# Exploring a nanobody's interface with U2 snRNP protein B''

The starting design is a 122-residue nanobody modelled against a helix and neighbouring loop of the probable U2 small nuclear ribonucleoprotein B'' from Schizosaccharomyces pombe. All structures and outcomes here are computed and untested by experiment.

Target: MNQNTLYVNNLNDKINKNDLRTALYMLFSTYGTVVDIVALKTPKMRGQAHVVFFDPSAAAIAMKALKNFIFFGKEMKIQYAHSKSKIIERIVAENDSRGPLKRLRDEADLE

Starting design: QLQLVESGGGLVQPGGSLRLSCEASGFTSSIPIMGWYRQAPGKQRELVAFIFSYGIINYADSVKGRFTISRDNAKNTVYLQMNSLRPEDTAIYYCATVRRASRYSDRLVSYWGKGTPVTVSS

Here is the predicted structure of the unmutated complex.
Amino acid sequence: MNQNTLYVNNLNDKINKNDLRTALYMLFSTYGTVVDIVALKTPKMRGQAHVVFFDPSAAAIAMKALKNFIFFGKEMKIQYAHSKSKIIERIVAENDSRGPLKRLRDEADLE
Amino acid sequence: QLQLVESGGGLVQPGGSLRLSCEASGFTSSIPIMGWYRQAPGKQRELVAFIFSYGIINYADSVKGRFTISRDNAKNTVYLQMNSLRPEDTAIYYCATVRRASRYSDRLVSYWGKGTPVTVSS
């Protein structure tokens, strides 16, 4: 499996975006280098996040270790991003002029 | 300059209790999240608990009901009260936090203590 991105849902959507990103970073970075975490508070994207690892092996370890993990009172649901998400595809398309973290910060502040 | 210093580890018999402390120094603003990890010899480091400055808490399933995390925001200190200790709780316990690298950056930076050893043995 050549996937470095995990899709996480059933997250507590009452936690503000910056705190959620920080907590997810703390949790997932145990398993390897986290390149980025994208969490949007729009109606479509609430309670969801993408965790991007540098190395696909770290993503696999994290998925196994965090199966059924209760995060802020809710059981996280974790799966591989089945295809490149539209957020990841935007990062790739925009990387020719800026670093990926700056682009994701801009997307994280939608509305 | 920025550092986390753990204390309170030691040797204790099964069923006993220990209270760990971790003081953060060199930070100029509030620390949004503080937590505890542990690593037993030959095993992967695992999350024990973390706590937000707002008091929201998360525990690993293996310690629920036995460990209590708390914090004193004025002192930038986090505590871990460990009760009903078992031999499998033997590990080096690390204090950790994560924050943004700067006010204007989305980059996150982790800070870790040097660890405090806990041994649970009869």

Numbering runs sequentially along each chain, following no antibody scheme. Binder Ile33, Tyr37, Phe50 and Val98 surround Met26 on the target helix, while binder Phe50, Phe52, Ile56 and Asn58 meet the target loop bearing Phe69, Phe71 and Phe72. Each design is built on, and compared with, the best so far, called the template.

## Phenylalanine 50 to valine, aspartate 106 to glutamine

This variant is predicted to bind more avidly than the start. Val50 keeps target Met26 and Phe72 but loses Phe71, while Gln106 gains a backbone hydrogen bond to target Arg21. Either substitution could be responsible, and both enter the template.

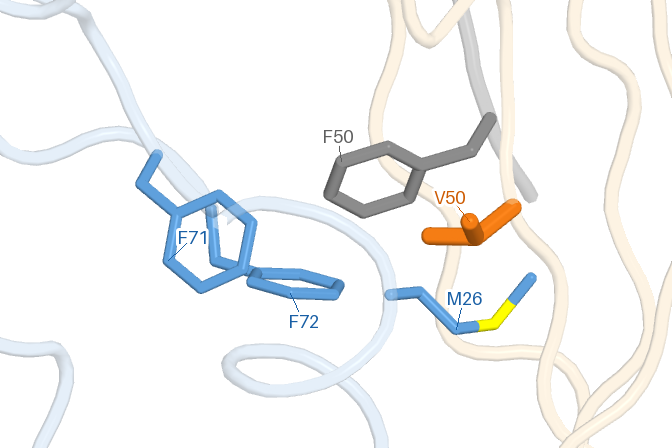
Phenylalanine 50 (gray) to valine (orange), with target Met26, Phe71 and Phe72 (blue). The close-ups each come from a single predicted structure, whose polar contacts are dashed; the text goes by what most predictions agree on, which may be fewer bonds.

## Serine 105 to threonine, glutamine 106 to aspartate

With these substitutions, the nanobody is expected to bind much as before. Binder Asp106 keeps the backbone bond and rests against target Arg21, but nears the similarly negative target Glu107, perhaps cancelling any benefit. Thr105 only grazes that glutamate. The template stays.

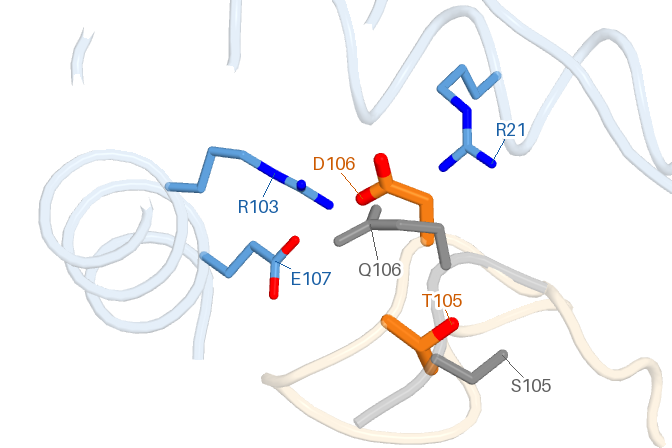
Serine 105 to threonine and glutamine 106 to aspartate, old binder overlaid, near target Arg21 and Glu107.

## Isoleucine 33 to valine, arginine 107 to tyrosine

With this pair, the design ranks below the template in predicted binding. Tyr107 reaches target Arg103 and Leu104, but the shorter Val33 loses target Thr22 and Ala23. Thinner packing on the helix may outweigh the gain, and neither is kept.

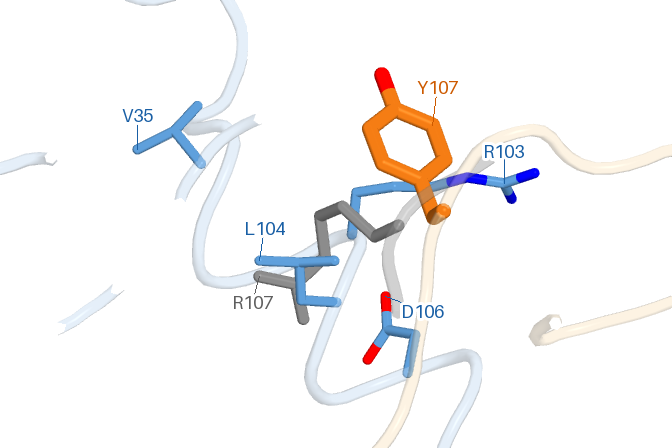
Arginine 107 to tyrosine, near target Arg103 and Leu104.

## Valine 50 to phenylalanine, serine 105 to threonine, glutamine 106 to aspartate

Given these substitutions, the model would expect diminished binding. Binder Asp106 forms salt bridges with target Arg98 and Lys102 but approaches the target's own Asp106, and binder Tyr54 loses target Asp19. New salt bridges do not guarantee a gain, and the template stands.

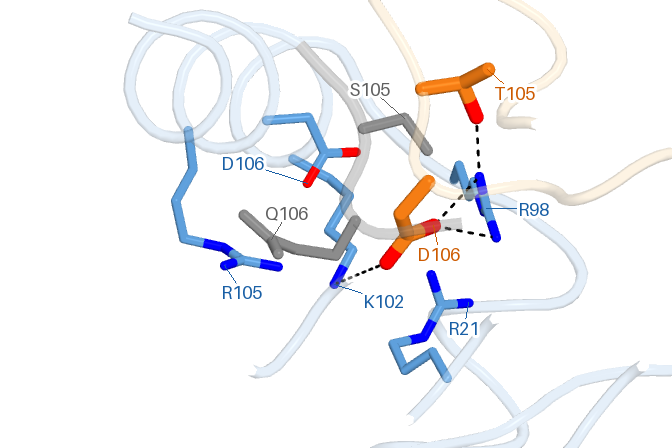
Serine 105 to threonine and glutamine 106 to aspartate, near target Arg98, Lys102 and Asp106.

## Phenylalanine 52 to isoleucine, asparagine 58 to phenylalanine, alanine 96 to valine

This variant is predicted to bind about as well as the template. Ile52 retains its partners, Val96 meets target Met26, and Phe58 trades a hydrogen bond to target Phe72's backbone for contact with Phe69. Gains and losses may balance, and none is adopted.

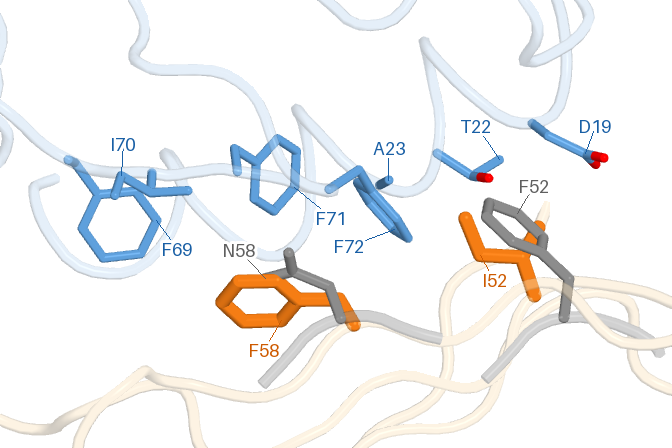
Phenylalanine 52 to isoleucine and asparagine 58 to phenylalanine, near target Asp19, Phe69 and Phe72.

## Valine 50 to phenylalanine, tyrosine 54 to serine, isoleucine 57 to threonine

With these three, the nanobody is expected to bind less avidly. Phe50 gains target Ala23 and Phe71 but leaves Met26, Ser54 loses target Asp19, and Thr57 stays marginal. Reduced contact with the helix may be the cost, and the template is unchanged.

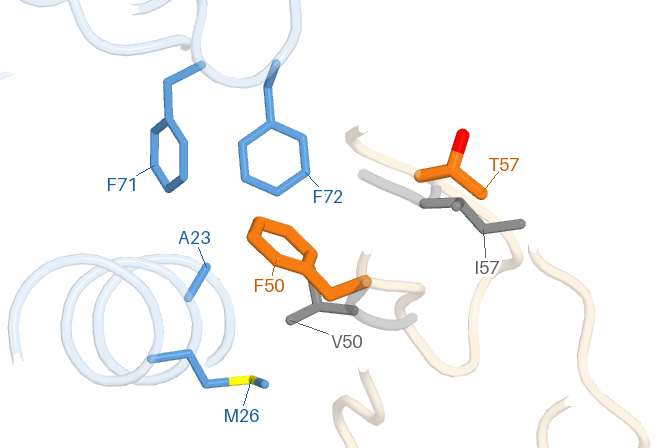
Valine 50 to phenylalanine and isoleucine 57 to threonine, near target Met26, Phe71 and Phe72.

## Valine 50 to phenylalanine

With Phe50 alone, the design likely ranks below the template. The ring adds target Ala23 and Phe71, but the nanobody shifts and its Gln106 loses the bond to target Arg21. In this setting, extra bulk seems to disturb other contacts, so Val50 stays.

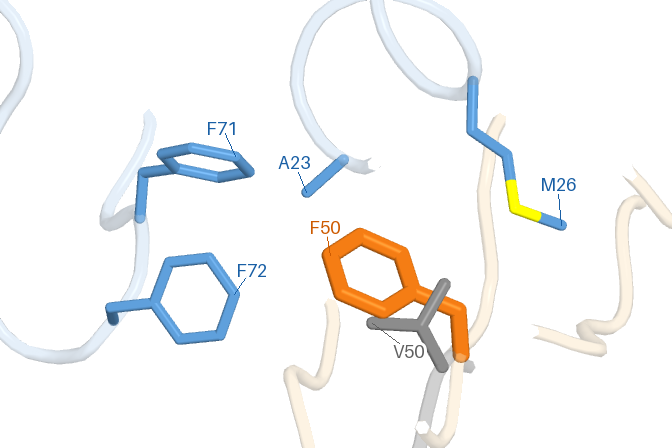
Valine 50 to phenylalanine, among target Ala23, Met26, Phe71 and Phe72.

## Isoleucine 33 to histidine, asparagine 58 to leucine, valine 109 to leucine

Given these substitutions, the model would expect diminished binding. His33 hydrogen-bonds to target Thr22 and the backbone of Asp19, and Leu109 meets target Glu107 and Leu110. However, Leu58 loses target Phe71 and Phe72, and binder Tyr37 stops packing against target Met26. Lost hydrophobic contact may dominate, and none is kept.

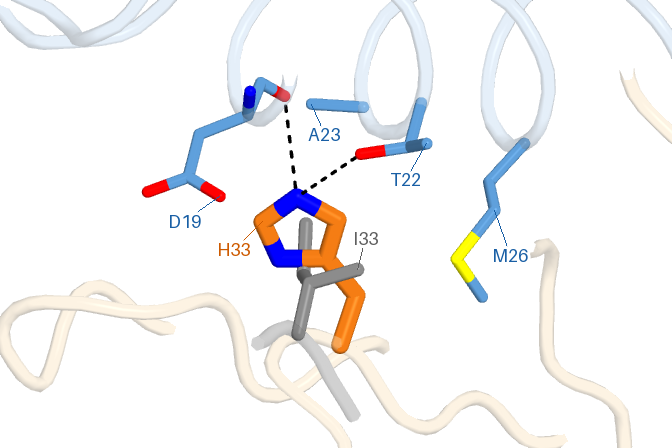
Isoleucine 33 to histidine, near target Asp19, Thr22 and Met26.

## Tyrosine 54 to serine, isoleucine 56 to arginine, serine 110 to leucine

This variant is predicted to bind more avidly than the template. Ser54 gives up target Asp19, while the long Arg56 keeps target Phe72 and reaches Ile15. Binder Leu110 only brushes target Tyr25 and Met26. Their effects cannot be separated here, and all three enter the template.

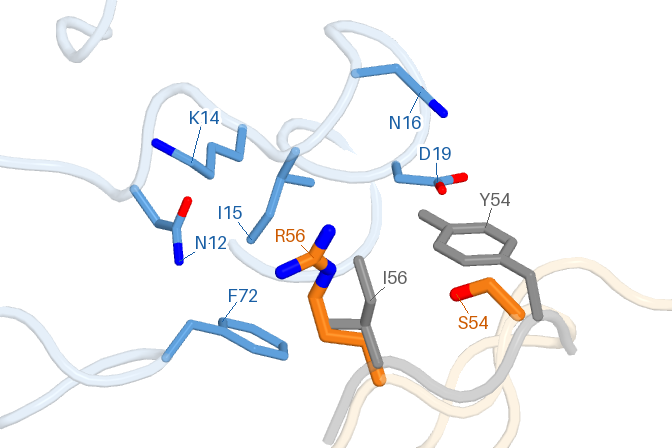
Tyrosine 54 to serine and isoleucine 56 to arginine, near target Ile15, Asp19 and Phe72.

## Phenylalanine 52 to arginine, valine 98 to methionine

With this pair, the nanobody is expected to bind far less avidly than the template. The model cannot place it reliably, so new contacts explain nothing. Putting a charge beside target Phe72, or a longer chain against target Met26, could be disruptive. Both are dropped.

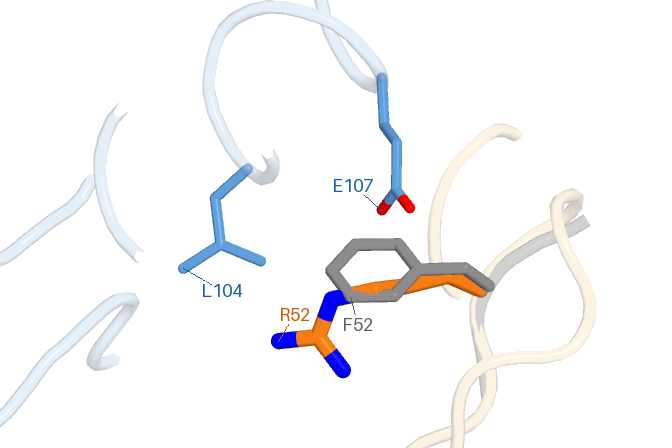
Phenylalanine 52 to arginine, old binder overlaid, with target Leu104 and Glu107.

## Valine 50 to phenylalanine, asparagine 58 to tyrosine

With these substitutions, the design likely ranks slightly above the template. Phe50 adds target Ala23 and Phe71, and Tyr58 spans target Phe69, Phe71 and Phe72. Aromatic rings plausibly suit this patch, though Phe50's earlier setback suggests it depends on its neighbours. Both are kept.

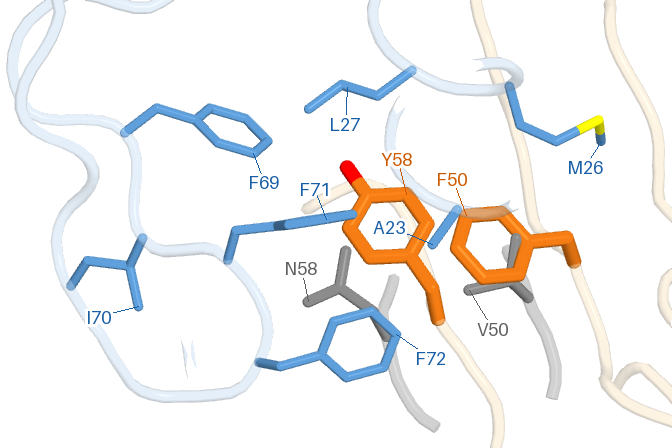
Valine 50 to phenylalanine and asparagine 58 to tyrosine, near target Met26, Phe69, Phe71 and Phe72.

## Arginine 56 to glutamine

Given Gln56, the model would expect diminished binding. The shorter, neutral side chain loses target Ile15, and binder Tyr58 slips off target Phe71 and Phe72. Arginine's length or charge may help seat this region, and it stays.

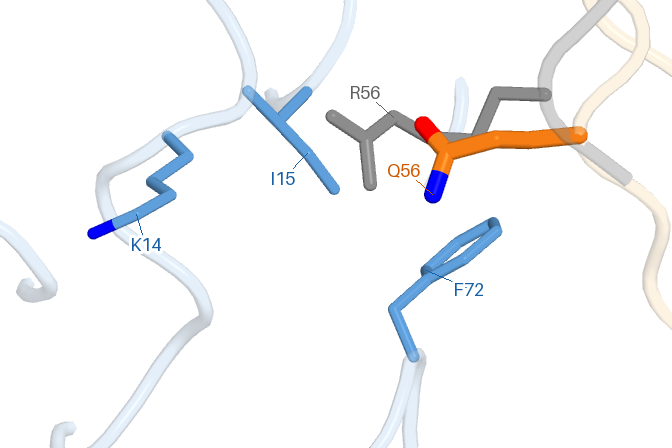
Arginine 56 to glutamine, near target Ile15 and Phe72.

## Arginine 107 to glutamate

This variant is predicted to bind about as well as the template. Where arginine skims target Val35, glutamate forms a salt bridge with target Arg98. Packing lost at target Thr22 and Tyr25 may offset this, and the template stays.

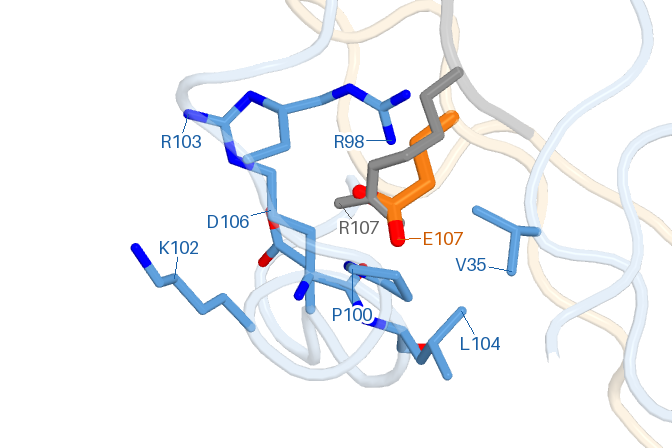
Arginine 107 to glutamate, near target Val35, Arg98 and Leu104.

## Leucine 110 to serine

With Ser110 restored, the nanobody is expected to bind more avidly. Both side chains lie against target Tyr25, and the contacts do not explain the gain. Binder Arg56 even loses target Ile15, suggesting that contact is dispensable. Ser110 enters the template.

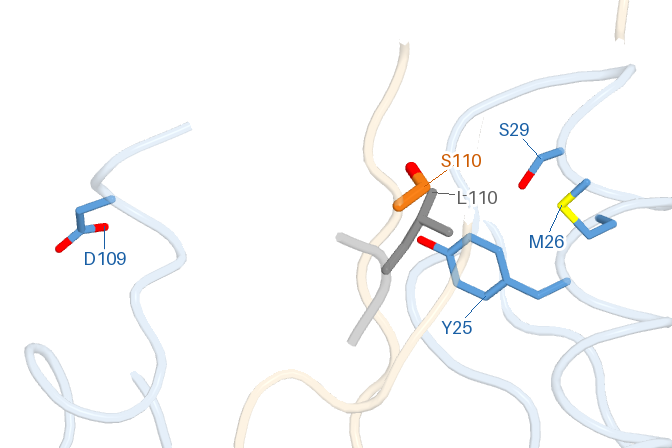
Leucine 110 to serine, near target Tyr25 and Met26.

## Glycine 35 to leucine, valine 109 to phenylalanine, tyrosine 111 to arginine

With these three, the design likely ranks far below the template. No trustworthy arrangement emerges, and the original residues make little or no target contact. Leu35 might crowd target Met26, but that is conjecture. None is kept.

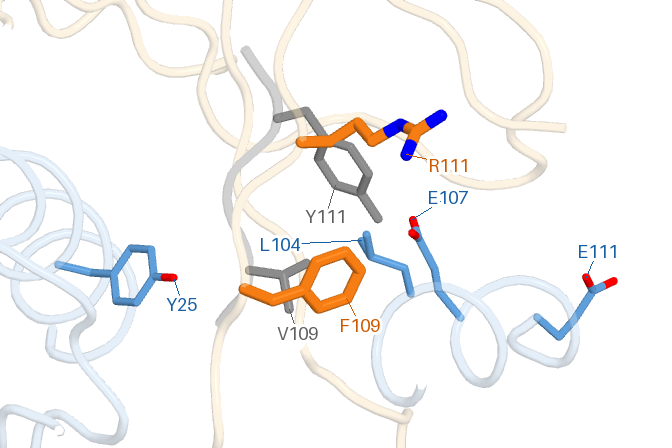
Valine 109 to phenylalanine and tyrosine 111 to arginine, with target Tyr25, Glu107 and Glu111.

## The final design and what this target wants

The best design carries tyrosine 54 to serine, isoleucine 56 to arginine, asparagine 58 to tyrosine and aspartate 106 to glutamine. It is predicted to bind far better than the start, with a confidently modelled interface.

Final design: QLQLVESGGGLVQPGGSLRLSCEASGFTSSIPIMGWYRQAPGKQRELVAFIFSSGRIYYADSVKGRFTISRDNAKNTVYLQMNSLRPEDTAIYYCATVRRASRYSQRLVSYWGKGTPVTVSS

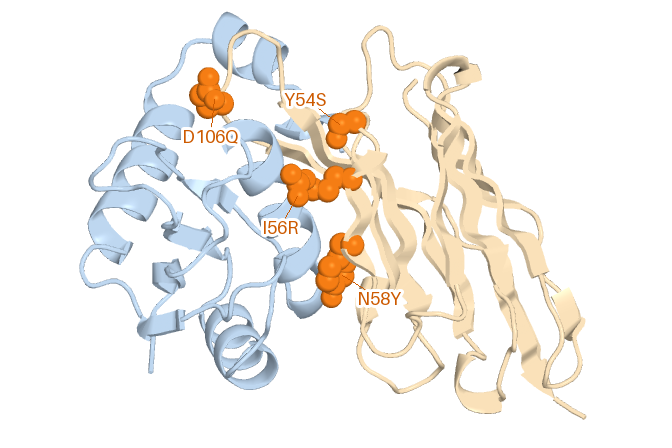
The final complex, with the target pale blue, the binder pale orange and changed side chains as orange spheres.

The predictions favor hydrophobic cover for the target helix around Tyr25 and Met26, supplied by binder Ile33, Tyr37, Leu47, Val98 and Leu108, with backbone hydrogen bonds at target Arg21, Met26 and Ser29. Against the target's phenylalanine loop, they lean toward binder Phe50 together with Tyr58, and prefer arginine to glutamine at 56. At binder position 110, they prefer serine to leucine.

They disfavor designs that shrink binder Ile33 or make it polar, put a charge at 52, or enlarge 35 or 98, although each of these appears only alongside other substitutions. Extra salt bridges to target Arg98 or Lys102 bring no predicted net gain in the designs that form them.